# Changing a minibinder against an FeS cluster biogenesis domain-containing protein

The target is a bacterial FeS cluster biogenesis domain-containing protein.

Target sequence: MIQVTPAATREVFRLKSKQKSANALFRVRVQPGGCCGLYYQMTFDQALQPDDVVYKCGEIQVVIDTQSLSQLEGLTLDYSEDLMGGGFRFNNPNAAQTCGCSHSFVARV

Starting binder: GEERRIEREIRRLFAELKRLMRRLAAKARLSPAQRREVERILREMRYDENGYYEAQNMLRMLKKLLPDDPEFREAARINRRIYRLFRRLYD

Modelled complex:
Amino acid sequence: MIQVTPAATREVFRLKSKQKSANALFRVRVQPGGCCGLYYQMTFDQALQPDDVVYKCGEIQVVIDTQSLSQLEGLTLDYSEDLMGGGFRFNNPNAAQTCGCSHSFVARV
Amino acid sequence: GEERRIEREIRRLFAELKRLMRRLAAKARLSPAQRREVERILREMRYDENGYYEAQNMLRMLKKLLPDDPEFREAARINRRIYRLFRRLYD
């Protein structure tokens, strides 16, 4: 199960409102890269793929591709401001450690 | 109008931010993985809200490495200014 805080929900809706399609799908995925080997990517897509899983997190739906499921199980997506502006926070129980950027992590094995 | 002024200011701030980020990358002690990520960000960063988030990711990394560096502090201020301008422009 994925959780999205009210603050993160508001920011996702704000970003969604800027998309060309009112039906844009909010996707979170894990990709190779980043300072620790894996990183989070957030996109707005136009269509589901056959193997996608859709989580209803309050008023928001989050689309997760099959390959990202195990790495994102139990994630809480938050949003808060600091001296560099507003930013998303990934609280992920599947991360053994995170790099300083907080958007990259080392998976638990 | 005002929207075009804000957009020009955002572009100006991104250009300055990118110059500071390059200087910070040159003086920070980066691991090979950190350097690859920093170089990717600098190569691919767009002057839009996605670029703002990419810059923020790099700056958070740099905060741990160079927290008291005057150029880091200036880069952080610029990124927060870009954030505020995007909220005026799109909200």

Every structure and every effect on binding described here is a computer prediction, not a measurement.

## E37R, Y53E and A76E

Problem: Suppose the starting binder takes E37R, Y53E and A76E. What happens to binding?

Solution: Predicted binding falls sharply, and no reliable complex emerges. The binder's Y53 hydrogen-bonds to target E11 and Y79 and rests against Y79 and F88. Glutamate there removes the ring and may repel E11. The other changes could also matter, since binder A76 touches target L83 and binder E37 grazes target G34. The starting binder remains the incumbent, the best design so far.

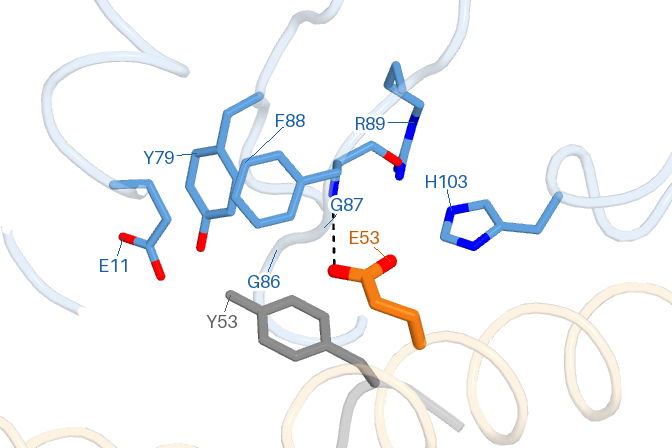
Y53E among target E11, Y79 and F88, with the old side chain gray, the new one orange and target residues blue. Here and below, any dashes link polar atoms that lie close in one sampled model; only those that persist from model to model count as bonds in the text.

## E49Q, Y52H and R87T

Problem: Do E49Q, Y52H and R87T raise, lower or preserve binding?

Solution: They greatly lower predicted binding, leaving the binder's placement uncertain. In the incumbent, E49 forms salt bridges with target R14 and K18, R87 forms one with target E11, and Y52 hydrogen-bonds to the target backbone at M84 and G86. Both charges and the tyrosine disappear at once, so their effects cannot be separated.

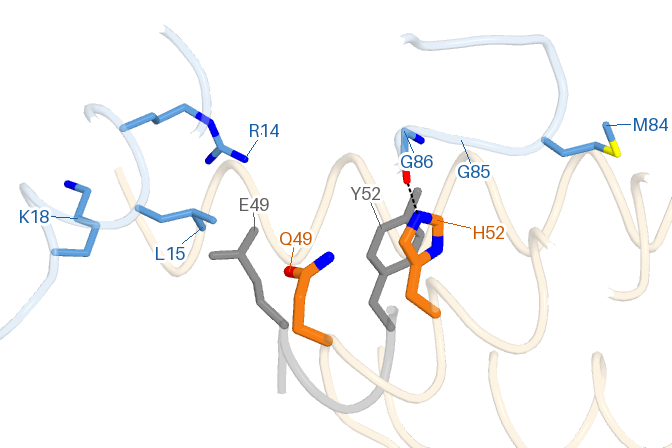
Y52H and E49Q with target R14, K18, M84 and G86.

## D91E

Problem: Could D91E boost affinity for the target?

Solution: No, predicted binding stays about level. The binder's terminal D91 only brushes target R14, and the longer glutamate finds no lasting contact. The incumbent stays.

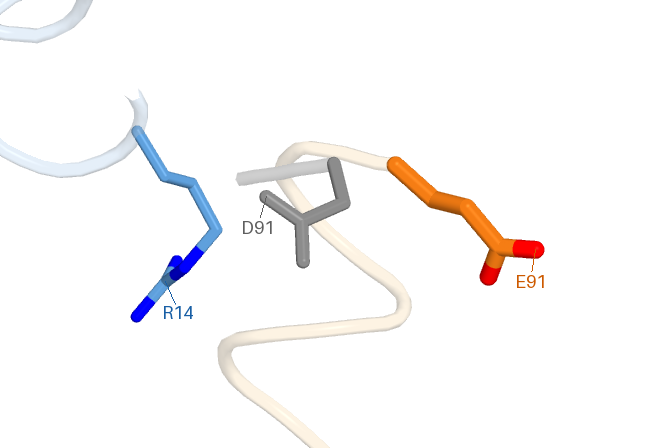
D91E beside target R14.

## E49R, L59Q, R80F and Y90F

Problem: Would E49R, L59Q, R80F and Y90F be worth keeping?

Solution: No, predicted binding declines steeply, with no dependable structure. E49R brings a positive charge to target R14 and K18, where repulsion is plausible. The design also alters the binder's contacts from L59 to target M84, from R80 to target L83 through G85, and from Y90 to target K18.

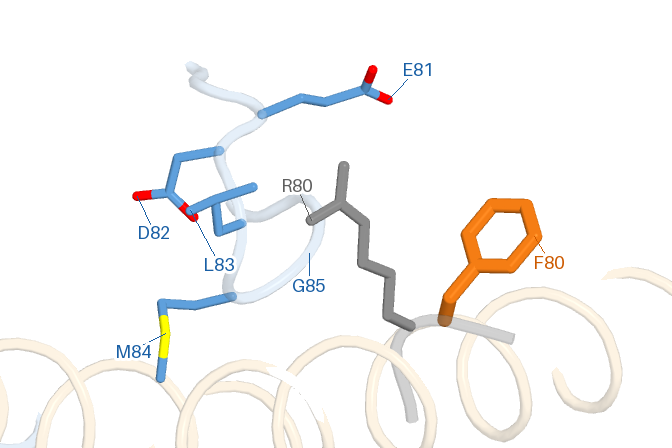
R80F with target L83, M84 and G85.

## R80M

Problem: If R80M is introduced, what happens to binding?

Solution: Predicted binding stays put. The binder's R80 lies against target L83, M84 and G85, and methionine keeps the L83 and G85 contacts. A long side chain seems to serve here even without a charge, but the change is not carried forward.

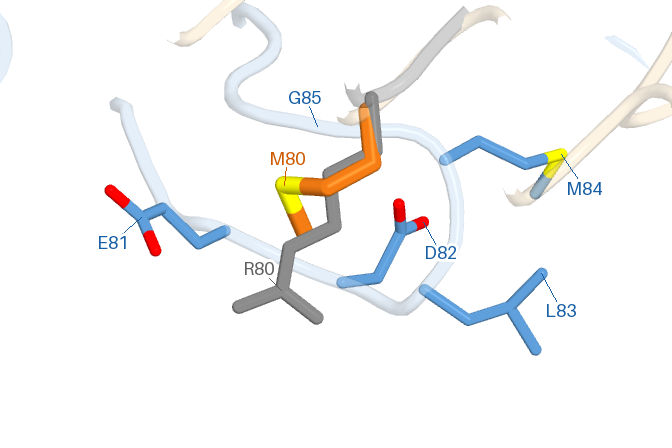
R80M along the target stretch from E81 to G85.

## E49Y

Problem: Does E49Y raise, lower or preserve binding?

Solution: It lowers predicted binding severely, and the binder has no clear placement. Tyrosine cannot reproduce the salt bridges from E49 to target R14 and K18. Because this change comes alone, it suggests that this basic patch on the target's helix needs an acidic partner.

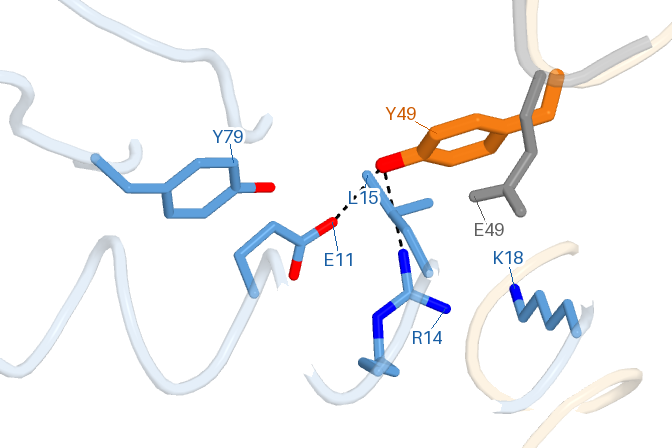
E49Y with target R14, L15 and K18.

## Y83R

Problem: Could Y83R strengthen binding?

Solution: No, predicted binding is far weaker, without a trustworthy complex. The binder's Y83 hydrogen-bonds to target E81 and lies over E81, G85 and G86. Arginine could in principle pair with E81, but a flat ring probably fits better against the backbone that glycines leave exposed.

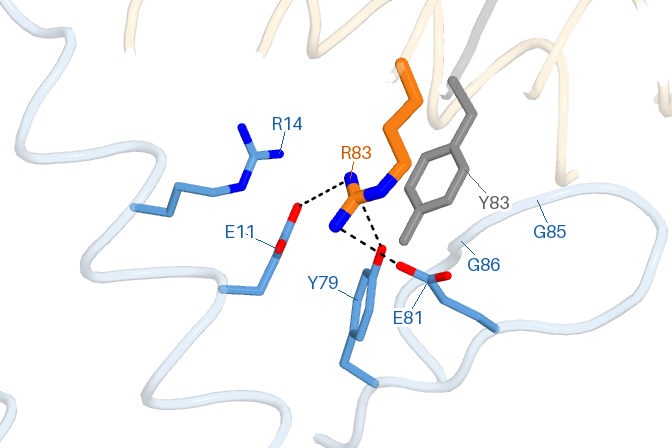
Y83R with target E81, G85 and G86.

## A76G, R80M, Y90F and D91F

Problem: If A76G, R80M, Y90F and D91F were adopted, would they be worth keeping?

Solution: No, predicted binding drops heavily, and the new contacts cannot be read reliably. R80M is tolerated alone, which points to the other changes or their combination. A76G removes the methyl group touching target L83 and may loosen the binder's helix, while the two phenylalanines replace more polar residues near target K18 and R14.

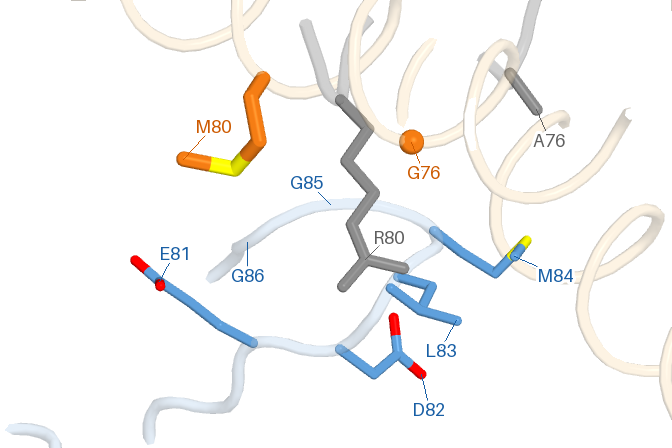
R80M and A76G with target L83, M84 and G85.

## D91N

Problem: Suppose D91N is introduced. How does binding respond?

Solution: Predicted binding hardly moves. Asparagine grazes target R14 just as aspartate does, so the side-chain charge at the binder's end appears unimportant. The starting binder is still the incumbent.

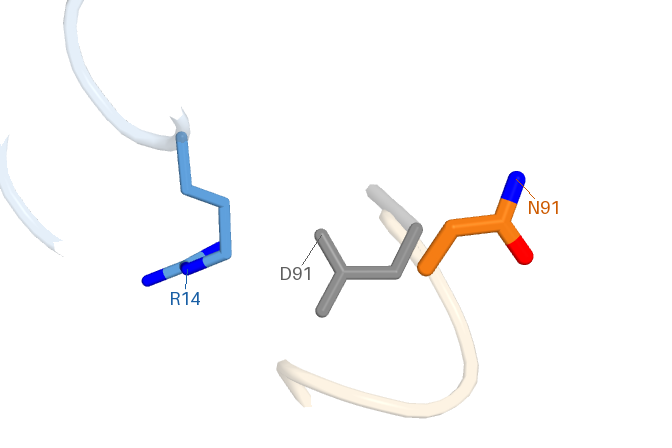
D91N beside target R14.

## Q34R, E49R and R87Y

Problem: Do Q34R, E49R and R87Y raise, lower or preserve binding?

Solution: They lower predicted binding by a wide margin, and no convincing complex forms. The binder gives up the charges that pair with target R14, K18 and E11, whereas Q34 only skims target C35. Given the result for E49Y, the charge reversal at 49 is a likely contributor.

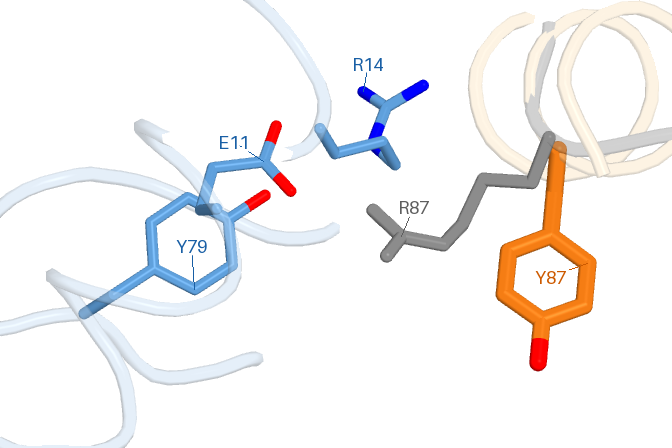
R87Y, overlaid on the earlier design's pose, with target E11, R14 and Y79.

## E7R, E37F, K64E and D91N

Problem: Could E7R, E37F, K64E and D91N boost affinity?

Solution: Yes, predicted binding improves, and this design becomes the incumbent with all four changes. Where binder E37 hardly reaches target G34, F37 settles against G34, Y39 and C101. Binder position 7 still has no steady contact, 64 still touches target G100, and 91 still grazes target R14. Elsewhere, binder N57 gains a hydrogen bond to target Y39, and binder A33 leaves target C35. The new aromatic packing is the likeliest explanation, though no design isolates it.

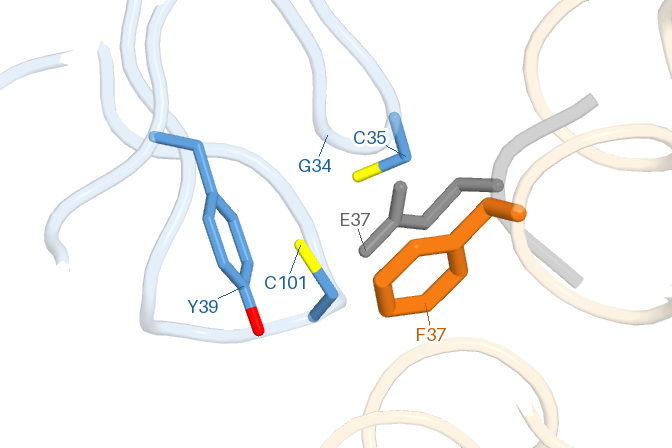
E37F with target G34, C35, Y39 and C101.

## Q56Y

Problem: Would Q56Y be worth keeping?

Solution: Yes, predicted binding improves, and Q56Y joins the incumbent. The binder's Q56 hydrogen-bonds to the backbone of target G86. Tyrosine instead bonds to target D82 and R89 and lies along D82, M84, G85, G86 and G87. Its ring appears to suit this glycine-rich stretch while its hydroxyl reaches the charged side chains. The gain comes despite lost hydrogen bonds from binder Y52 to target M84 and from binder N57 to target Y39.

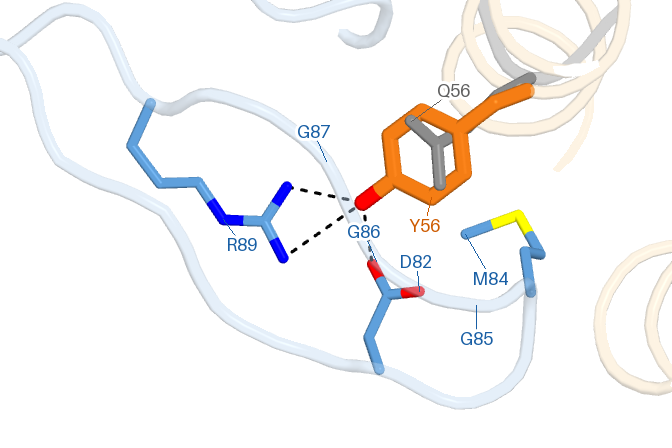
Q56Y with target D82, M84, G85, G86, G87 and R89.

## Y56H, R60Q and E64D

Problem: If the incumbent takes Y56H, R60Q and E64D, what happens to binding?

Solution: Predicted binding stays about the same, so the incumbent holds. H56 keeps the hydrogen bond to target D82, loses the one to R89 and adds one to the G85 backbone. Q60 replaces a salt bridge to target D82 with a hydrogen bond and removes a positive charge near R89. D64 bonds to the backbone of target G100. These gains and losses may cancel.

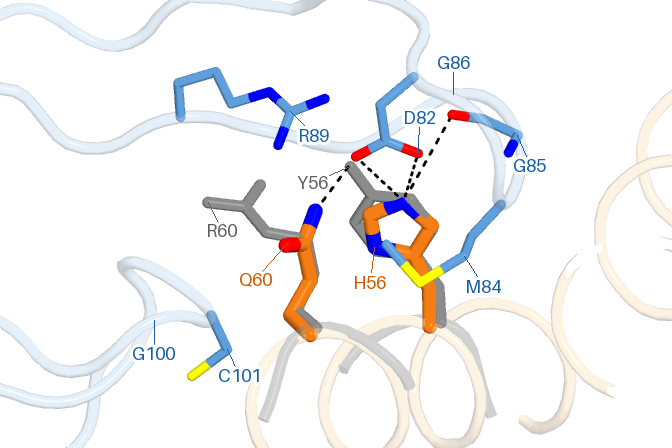
Y56H and R60Q with target D82, M84, G85, R89 and C101.

## E49D, Y52E and Y83H

Problem: Do E49D, Y52E and Y83H raise, lower or preserve binding?

Solution: They lower predicted binding, although their main polar contacts survive. D49 still pairs with target R14 and K18, E52 bonds to target G86, and H83 bonds to target E81. However, H83 no longer covers target G86, binder Y53 loses its hold on target Y79, and binder R60 leaves target C101. The smaller side chains may shift the overall fit.

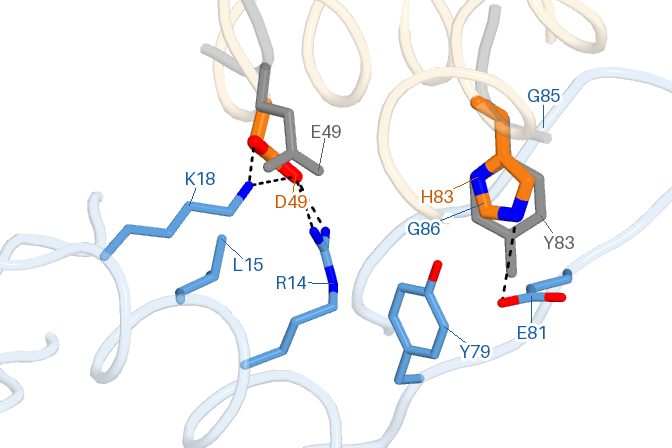
Y83H and E49D with target R14, K18, Y79, E81 and G86.

## R60K

Problem: Could R60K tighten binding?

Solution: No, binding is expected to stay level. Lysine keeps arginine's salt bridge to target D82, its contacts with M84 and C101, and its closeness to the like-charged R89. An added touch on target S102 brings no clear benefit, and the incumbent keeps R60.

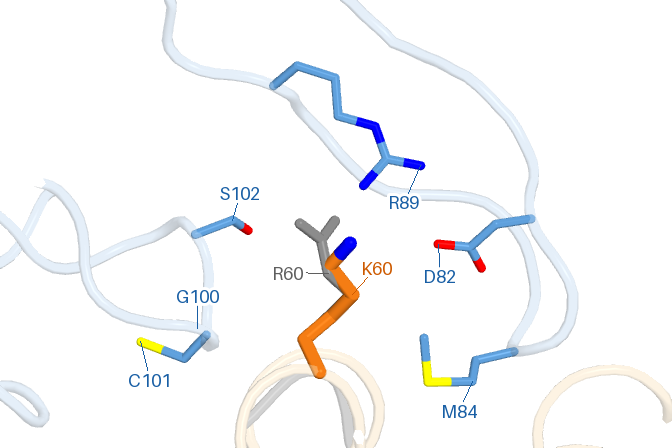
R60K with target D82, M84, R89, C101 and S102.

## Y52L, M61R, Y83F and R87H

Problem: If Y52L, M61R, Y83F and R87H were adopted, would they be worth keeping?

Solution: No, predicted binding declines drastically, and the binder's position becomes uncertain. Y52L and Y83F remove the hydroxyls available to bond with target G86 and E81. M61R puts a charge where methionine touches target C101, and R87H probably forfeits the salt bridge to target E11. Any of these could contribute.

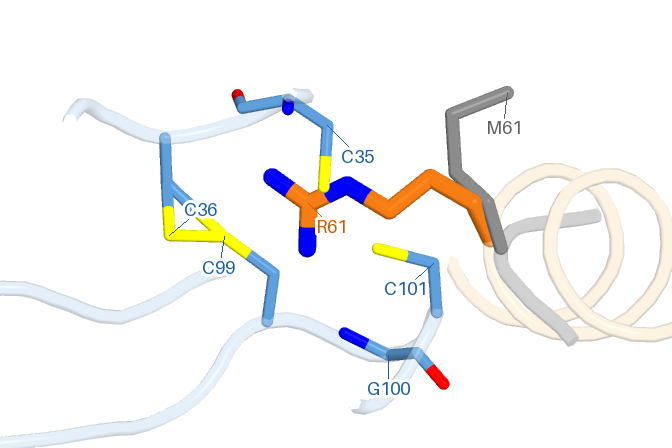
M61R, overlaid on the earlier design's pose, with target C35, C36, C99 and C101.

## Y52S

Problem: Suppose Y52S is introduced. What happens to binding?

Solution: Predicted binding decreases greatly. The binder's Y52 hydrogen-bonds to the backbone of target G86, whereas serine makes no lasting contact, presumably because its hydroxyl cannot reach. Other contacts rearrange too: binder Y53 loses its hydrogen bond to target Y79 as binder Y83 gains one, and binder M61 leaves target C101.

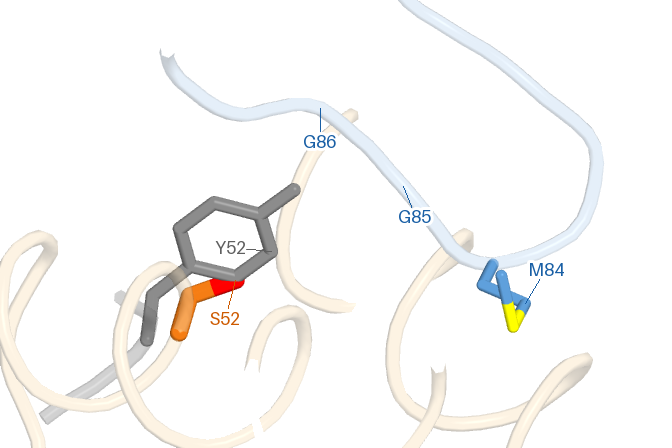
Y52S with target M84, G85 and G86.

## R60K, N79H and R87M

Problem: Do R60K, N79H and R87M raise, lower or preserve binding?

Solution: They raise predicted binding, and all three enter the incumbent. The binder's R87 pairs with target E11 but sits near the positive R14, while M87 rests against R14 without that repulsion. Binder H79 keeps asparagine's hydrogen bond to the backbone of target M84. K60 still touches target M84 and C101 but here lacks the D82 salt bridge. Since R60K alone is neutral, relief of repulsion at 87 is a plausible cause, though N79H or the combination could be responsible.

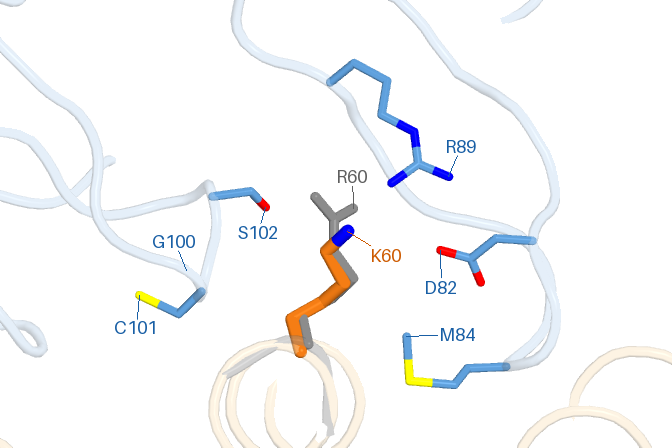
R60K among target D82, M84, R89 and C101.

## R7K, R40V, R80I and M87R

Problem: Could R7K, R40V, R80I and M87R boost affinity?

Solution: No, predicted binding weakens, and the incumbent stays. I80 still touches target M84 and G85, but loses the salt bridge to E81 and the backbone hydrogen bond to M84 that R80 makes in this incumbent. R87 regains its pairing with target E11 along with its unfavorable closeness to R14. Binder K7 and V40 make no steady contact. The changes at 80 and 87 are the likelier causes, but neither is isolated.

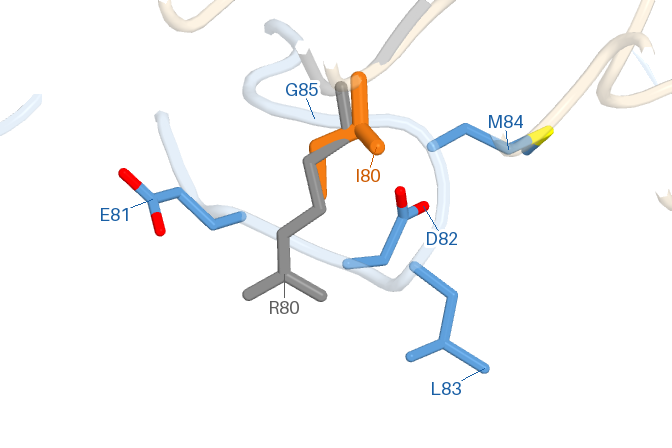
R80I with target E81, M84 and G85.

## What this target wants from a binder

The best design overall carries E7R, E37F, Q56Y, R60K, K64E, N79H, R87M and D91N. Its predicted binding is far better than the starting binder's, and its interface is modelled with confidence.

Final binder: GEERRIRREIRRLFAELKRLMRRLAAKARLSPAQRRFVERILREMRYDENGYYEAYNMLKMLKELLPDDPEFREAARIHRRIYRLFMRLYN

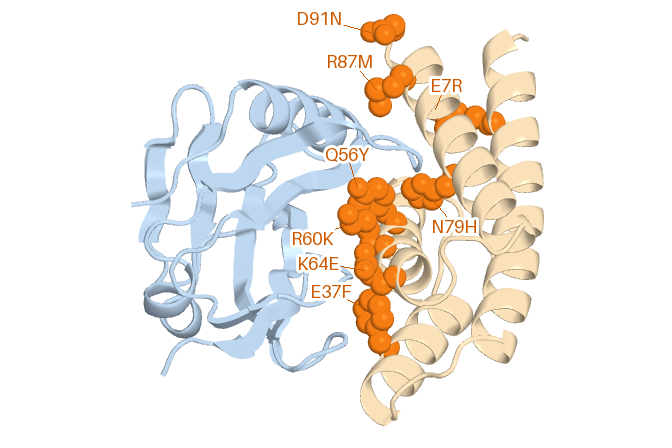
The final complex, with the target pale blue, the binder pale orange and side chains that differ from the start as orange spheres.

The predictions favor tyrosines on the binder's third and fourth helices, set against the target stretch from Y79 to R89. Binder Y52 reaches the backbone of target G86, Y56 links target D82 and R89, and Y83 covers target E81 and the nearby glycines. Single changes support all three. Binder Y53, which bonds to target E11 and Y79, also looks important, though it is changed only alongside others.

Around this core, the predictions favor glutamate at binder position 49, facing target R14, and retain binder L59, K60 and F72 against target M84. With less certainty, they favor phenylalanine at 37, against target G34 and C101, and uncharged methionine at 87. Position 60 accepts arginine or lysine, position 80 accepts methionine at least in the starting binder, and position 91 is indifferent among aspartate, glutamate and asparagine.

They argue against removing the acid at 49, shortening the side chain at 52 or trading the ring at 83 for arginine. A possible salt bridge is not enough to recommend a change, because the target's E11 lies near R14 and its D82 near R89, so a charge that attracts one may repel the other.